Editing a minibinder against a BLUF domain-containing protein

The surface covered by the binder took in a helix end and its adjoining loop, a second loop bearing positive charges, and both ends of the target chain. That target was a BLUF domain-containing protein from Alphaproteobacteria, possibly a single domain of it, and the binder was a helical protein of 89 residues. All structures and outcomes here were predicted by a model, and none was tested experimentally.

Target: MRTKRTSLVNLIYFSRLSLAADAPTRARQVSEIAKHAQKKNEFAVITSFLILEGNFAVQIIEGERLSVNETFQRIAADARHRDVKIVEWREIIKRAFVTSFTTGIRGGTTEAHFSKAGLLPMLQRGTPKASTIHNLATTLQHDTMSKQGIDHLFG

Starting binder: SEKEAKKAIKEYLEKRFDKLIEKMGLDPDDEDDYKKKIEKFVDDEYKEAKKFAKKTKNPELKKAMTKTLKNPRNLKSIFGILFENRAQQ

The two are predicted to dock like this:
């Protein structure tokens, strides 16, 4: 199989995400966001990871250049996202994320990872580092894969 | 069953790569190899995963792997990304 060098891109953005304060309603909102994003991202051949910490959403989006751009435009127009800011946009050779949409939420078993990363103060100052976001997201993904017994498939 | 899971993964990967070829403007002359390569890839990955499960001493991990291999829901996306990433090398 012969392939051309492709125009895969990585986009990181963060925003303030409007979700309900009560836990059951918030959980349903996150589930609905995930279902919708999974379907759209599968169609667009997008892989992504969403971090939820406090009232902030931080997302990494990977795919073909035009598909990523169109996906971001829809996100930026979504009334649930406010103060959307791009952290990084760059060309990549390989995808780092293995699903069309997964979420990592601070709390319970993830608390230590979020605390060590120190992402929340950066978000509050409006200057999150791309490397901090990438490292946290890949760590959270690896934990999920370990619980499913498949983390060894990625080395 | 494992046979049904492998078939579902192969079909998913074929559809995914048809979309990827279209979106990224890949050369259509390479298309006729993709289905054969996908089939071999899925067969090889299942073979290697089963070898790993046999060698694993942790019974909870062995149980989780066995369950995952029979249920393609999460595995098909992961196999799709693994196959795509190897094609970029």
């Amino acid at each position: 199989m012969r392939t051309k060098r492709t125009s895969l891109v990585n986009l990181i953005y963060f925003s303030r995400l409007s979700l309900a304060a009560d836990a059951p309603t918030r959980a349903r909102q996150v589930s609905e966001i995930a279902k919708h994003a999974q379907k759209k991202n599968e169609f667009a051949v997008i892989t992504s990871f969403l971090i939820l910490e406090g009232n902030f959403a931080v997302q990494i989006i990977e795919g073909e250049r035009l598909s990523v751009n169109e996906t971001f435009q829809r996100i930026a127009a979504d009334a649930r996202h406010r103060d959307v800011k791009i952290v990084e946009w760059r060309e990549i050779i390989k995808r780092a994320f293995v699903t069309s949409f997964t979420t990592g939420i601070r709390g319970g078993t993830t608390e230590a990872h979020f605390s060590k990363a120190g992402l929340l103060p950066m978000l509050q100052r409006g200057t999150p580092k791309a490397s901090t976001i990438h490292n946290l997201a890949t760590t959270l993904q690896h934990d999920t894969m370990s619980k499913q017994g498949i983390d060894h498939l990625f080395g | 069953s494992e046979k049904e899971a492998k078939k579902a993964i192969k079909e998913y990967l074929e559809k995914r790569f048809d979309k990827l070829i279209e979106k990224m403007g890949l050369d259509p002359d390479d298309e006729d190899d993709y289905k054969k390569k996908i089939e071999k890839f899925v067969d090889d990955e299942y073979k290697e995963a089963k070898k790993f499960a046999k060698k694993t001493k942790n019974p909870e991990l062995k149980k989780a792997m066995t369950k995952t291999l029979k249920n393609p829901r999460n595995l098909k996306s992961i196999f799709g990304i693994l196959f795509e990433n190897r094609a970029q090398q």

At the start, binder helix 1 lay along the target's Glu42, Ala44 and Val45. Helices 2 and 3 met the target's tail around Gly149 and His152, while helix 4 ran across its Arg95, Val98 and Phe154. In each round a script edited the best design so far, which we will call the baseline.

1. We began with M24L/K37L/Q89H. Binder Met24 rested on target Thr6 and Glu64, Lys37 leaned on target Met1, and Gln89 grazed target Lys94. The calculation strongly disfavored the trio, and we kept the starting design. No reliable pose emerged, so the blame could not be placed.

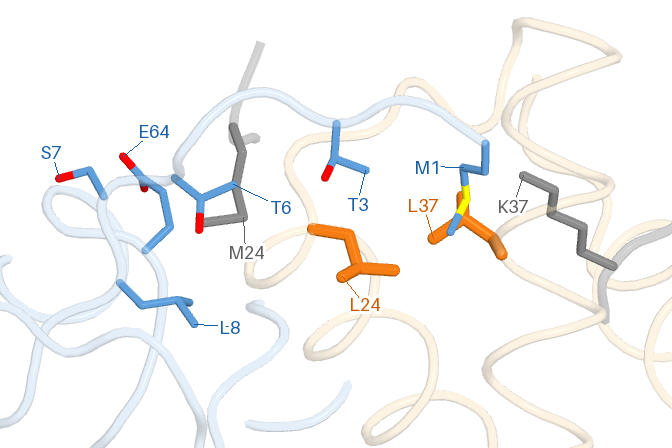
M24L and K37L overlaid on the baseline pose near target Met1, Thr6 and Glu64, with old side chains gray, new ones orange and target residues blue. The close-ups each come from a single predicted structure, whose polar contacts are dashed; only those that persist from model to model count as bonds in the text.

2. Next came A64R/I81L/F83E. Binder Ala64 skimmed target Lys147 to Gly149, Ile81 sat against target Thr47, Arg95 and Val98, and Phe83 touched target Met1. Predicted affinity was much lower, and the edits were dropped. The model could not place this binder with confidence; two new charges and a reshaped contact were all suspects.

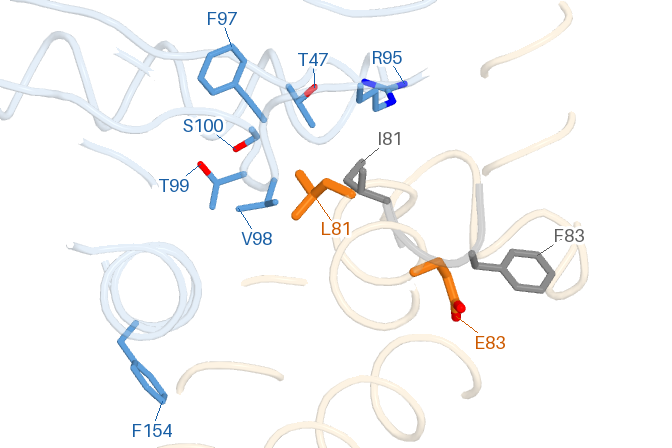
I81L and F83E with target Thr47, Arg95, Val98 and Phe154.

3. In K23L/E45K/E84P, binder Lys23 had covered target Ala44 and Val45 and hydrogen-bonded to Ser67. Binder Glu45 brushed target Leu153, and Glu84 formed a salt bridge with target Arg95. The set was predicted to be very harmful and was discarded. Its pose was uncertain. Losing the salt bridge and putting proline in a helix were plausible causes, though neither was isolated.

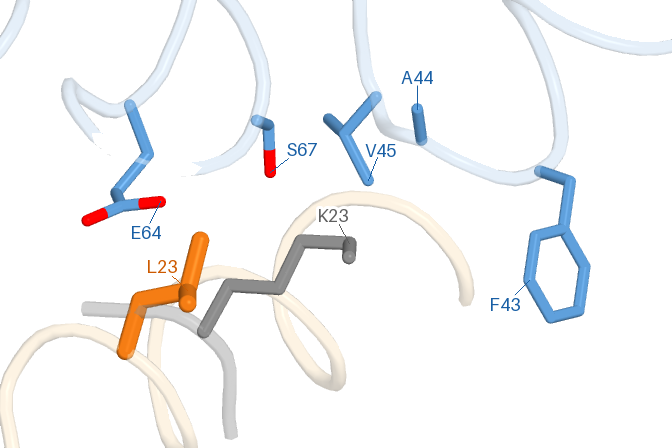
K23L overlaid on the baseline pose beside target Ala44, Val45 and Ser67.

4. N74L/N85Q altered helix 4, where Asn74 lightly touched target Gln148, and Asn85 lay against target Lys94 and hydrogen-bonded to the backbone of Arg95. The modelled interaction got much weaker, so the baseline stood. No dependable pose was found, though the longer glutamine may have been unable to keep that backbone bond.

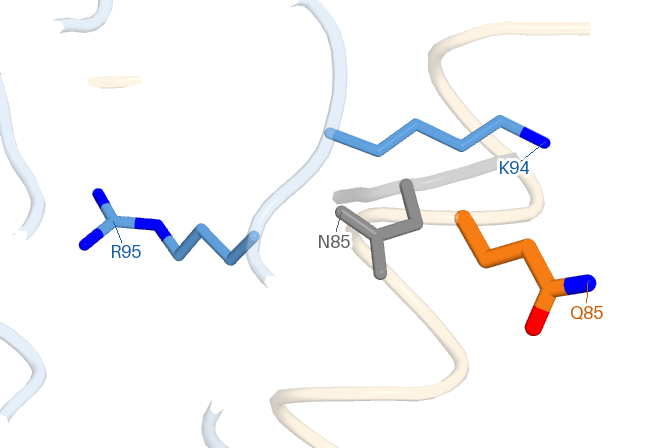
N85Q overlaid on the baseline pose beside target Lys94 and Arg95.

5. L20I changed a binder leucine resting on target Val45. Predicted affinity was lower, and leucine stayed. Isoleucine still reached Val45, but despite gains elsewhere, binder Lys23 lost its bond to target Ser67, and helix 3 lost contacts with target Gly149 and His152. Branching nearer the backbone may have nudged the helices.

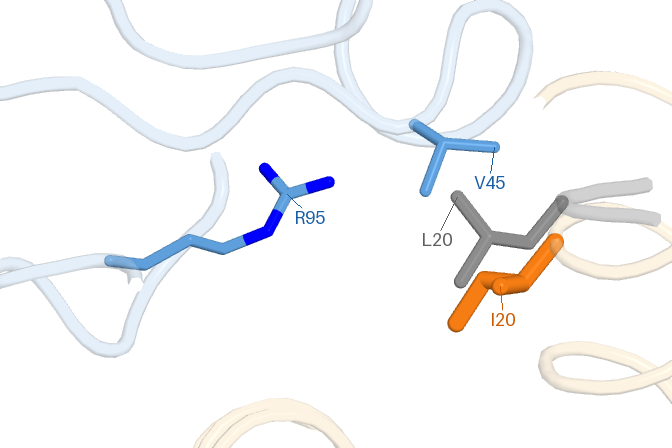
L20I with target Val45 and Arg95.

6. F52K/N74L/N85Q combined the pair from round 4 with an edit at binder Phe52, which lay against target His152. This combination was favored by the calculation and became the baseline. The pose shifted: Lys52 lay along target Leu153 and hydrogen-bonded to its backbone, Leu74 met target Ile150, and Gln85 had no steady partner. Helix 1 gave up some contacts. Only F52K separated this from round 4, so lysine made the difference in this background, perhaps by offering both a hydrocarbon stem and a hydrogen-bond donor.

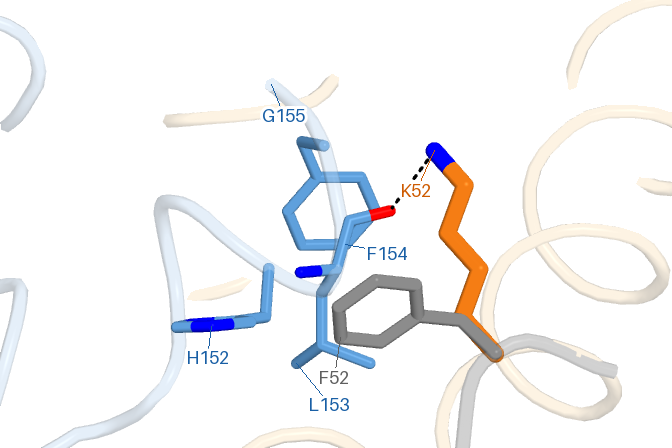
F52K near target His152 and Leu153, with the old binder overlaid on the new pose.

7. E84D shortened the binder glutamate paired with target Arg95. The edit was predicted to destabilize the complex and was not kept. Aspartate only grazed target Val45 and Arg95, and a salt bridge from binder Arg73 to target Glu42 also vanished. The charge was unchanged, so reach was probably what mattered.

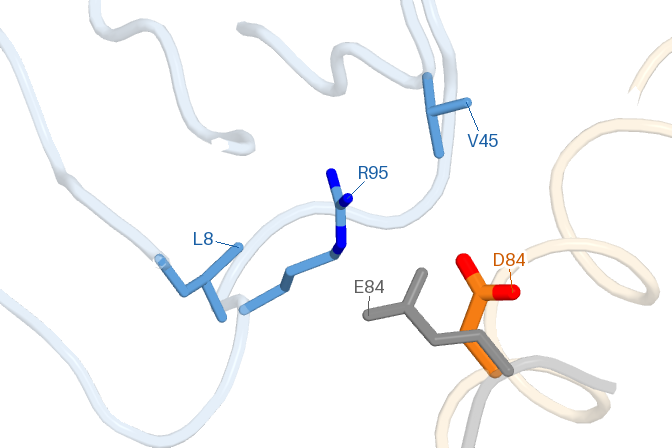
E84D with target Val45 and Arg95.

8. Y12W replaced the binder tyrosine lying against target Glu42. The calculation disfavored it, and tyrosine remained. Tryptophan still touched Glu42, and new hydrogen bonds even appeared elsewhere, so the contacts did not explain the result.

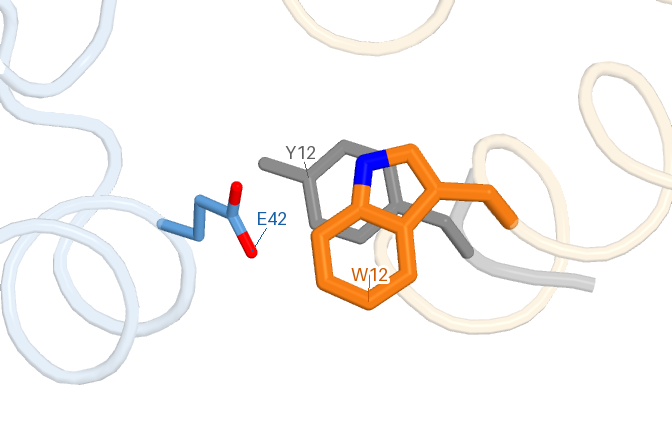
Y12W with target Glu42.

9. For K76R/L82E, the binder's Lys76 had a salt bridge to target Glu42, and its Leu82 rested on target Phe154. Predicted affinity was far lower, and both edits were dropped. Arg76 kept the bridge, but Glu82 found no steady partner and the pose moved. A charge in place of a hydrophobic contact was the likelier culprit, although the edits were not separated.

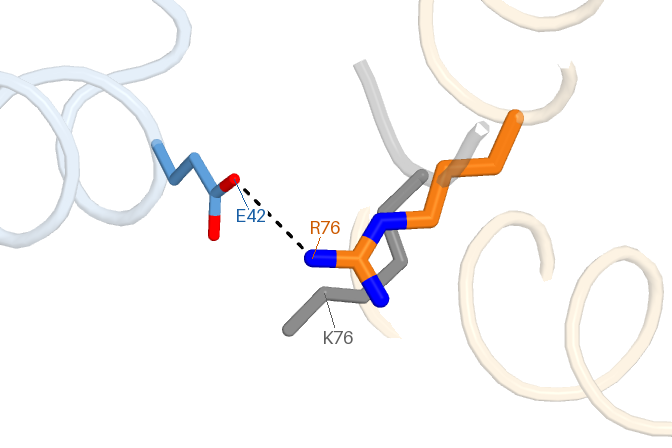
K76R with target Glu42.

10. M24Y/T68F introduced two aromatic rings. Binder Met24 touched target Thr6, while Thr68 touched target Leu153 and hydrogen-bonded to the backbone of Gln148. The pair was predicted to destabilize the complex severely and was set aside. The model settled on no clear pose. Either ring may have been too bulky, and phenylalanine could not supply threonine's hydrogen bond.

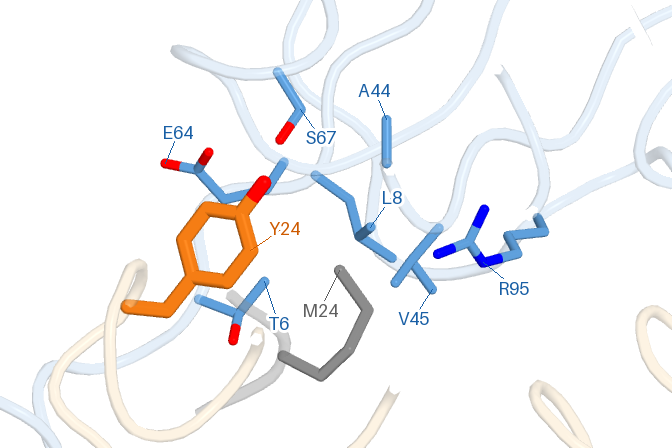
M24Y overlaid on the baseline pose near target Thr6, Leu8 and Glu64.

11. K37E reversed the charge of a binder lysine that by then had no steady target contact. It was predicted to be harmless, but with no real gain it was not adopted. Glu37 touched target Met1, while binder Lys52 lost its backbone bond to target Leu153. Charge at this peripheral position seemed to matter little.

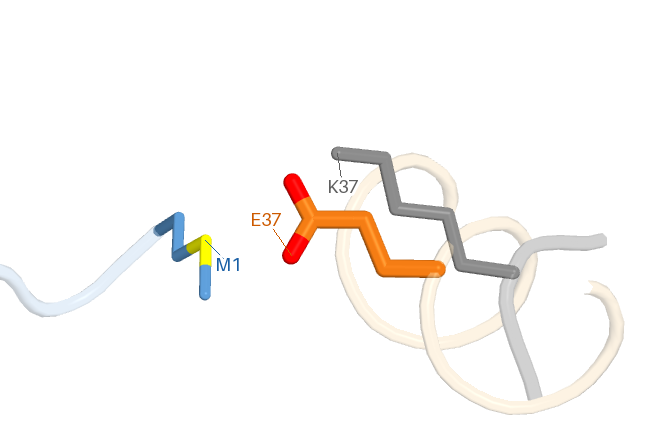
K37E with target Met1.

12. I81V trimmed a methyl group from the binder isoleucine lying on target Thr47 and Arg95. The modelled interaction got stronger, and this became the baseline. Val81 sat on target Val98, and binder Ser77 regained a hydrogen bond to that residue's backbone. The smaller side chain probably let helix 4 settle against this loop.

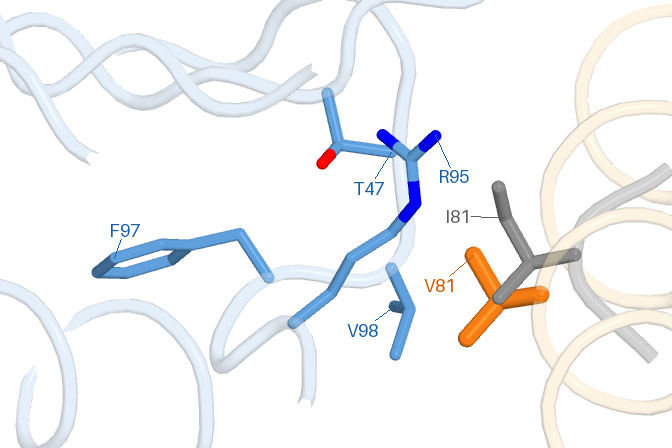
I81V with target Thr47, Arg95 and Val98.

13. With A53E/A64N/Q85I, binder Ala53 had grazed target Leu153, Ala64 had rested on target Gln148, and Gln85 had come to lie on target Lys94. These edits were heavily disfavored by the calculation, and none was kept. There was no trustworthy pose to inspect. Larger polar groups at the two alanines may have crowded the target's tail.

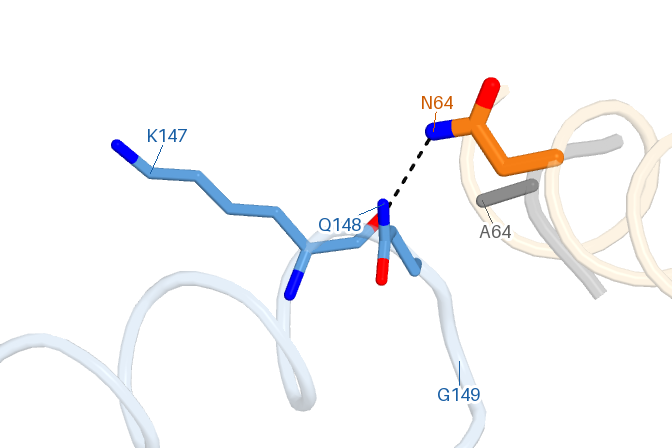
A64N with target Lys147, Gln148 and Gly149.

14. K52F restored phenylalanine where the binder's lysine lay along target Leu153 and bonded to its backbone. The modelled interaction became far weaker, so lysine stayed. The pose lost its certainty, echoing round 4. Since round 11 had lost the hydrogen bond at no evident cost, lysine's flexibility or charge may have mattered more than that bond.

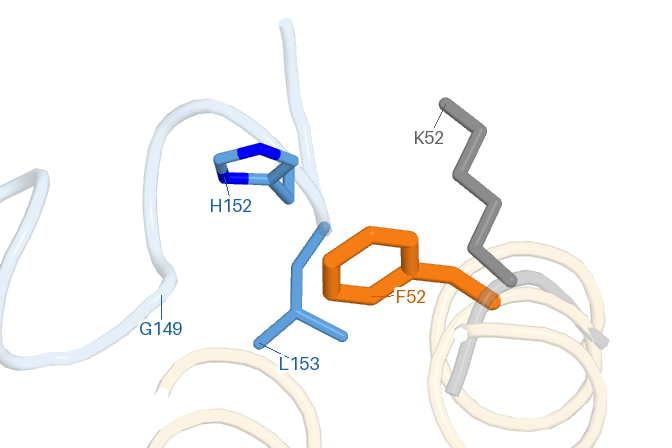
K52F overlaid on the baseline pose near target His152 and Leu153.

15. L61I/G80A changed binder Leu61, which touched target His152, and Gly80, which had no steady target contact. The pair was predicted to be harmful and was left behind. Ile61 still met His152 and Ala80 gained no partner, while binder Tyr12 lost a bond to the backbone of target Glu42. Isoleucine's poorer fit in helices was one possible reason.

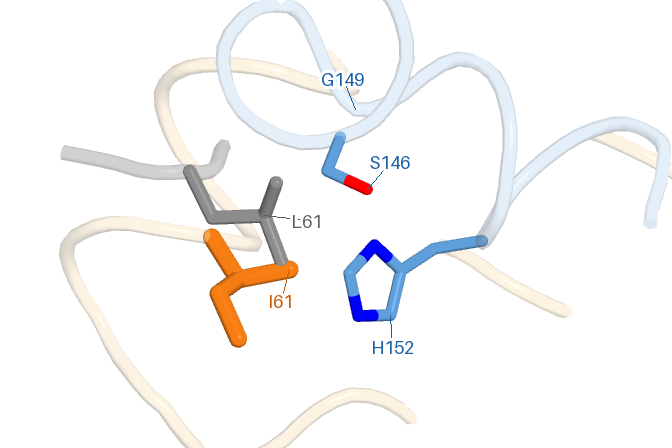
L61I with target Gly149 and His152.

16. G80A/Q88L paired the same glycine edit with one at binder Gln88, which just reached target Ile93. Predicted affinity was higher, and both were carried forward. Ala80 still had no steady partner, and Leu88 only brushed target Thr3 and Leu8. The pose shifted, however, restoring contacts from binder Tyr12, Leu20 and Lys23 to target Glu42, Val45 and Ala44, while binder Ala49 left the target's tail. Both new residues tend to support helices and may have steadied helix 4, but neither was tested alone.

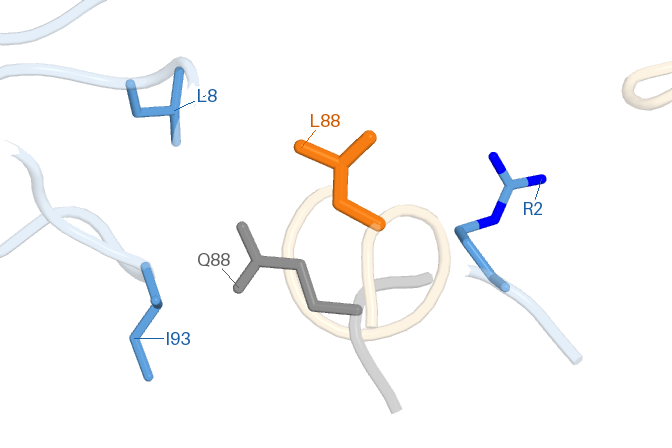
Q88L with target Arg2, Leu8 and Ile93.

That design was the best overall. It carried F52K/N74L/G80A/I81V/N85Q/Q88L, had a confidently modelled interface, and was strongly favored over the start by the calculation.

Final binder: SEKEAKKAIKEYLEKRFDKLIEKMGLDPDDEDDYKKKIEKFVDDEYKEAKKKAKKTKNPELKKAMTKTLKNPRLLKSIFAVLFEQRALQ

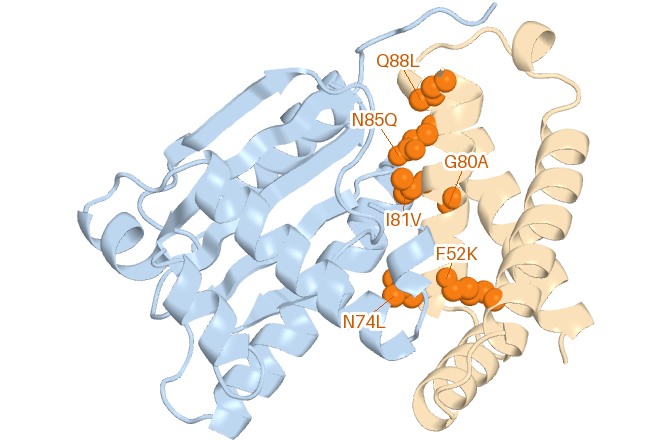
The whole final complex, with the target pale blue, the binder pale orange and side chains that differ from the start as orange spheres.

So what did this target want? The predictions favored a hydrophobic face on binder helix 4, with Leu74, Ile78, Val81 and Leu82 covering target Val98, Met145, Ile150, Leu153 and Phe154, and with valine preferred to isoleucine at 81. Beside that face, they favored a glutamate at 84, long enough to reach target Arg95. On helix 1, they preferred Tyr12 against target Glu42 and Leu20 against target Val45. At the target's tail they favored lysine at 52, which ended up on His152, and the small, polar Thr68 remained bonded to target Gln148.

The predictions argued against shortening Glu84, putting tryptophan at 12 or isoleucine at 20, and restoring phenylalanine at 52 once Leu74 and Gln85 were present. More tentatively, because these came only in combinations, they argued against a charge at 82, proline at 84, and bulkier side chains at 24, 64 and 68.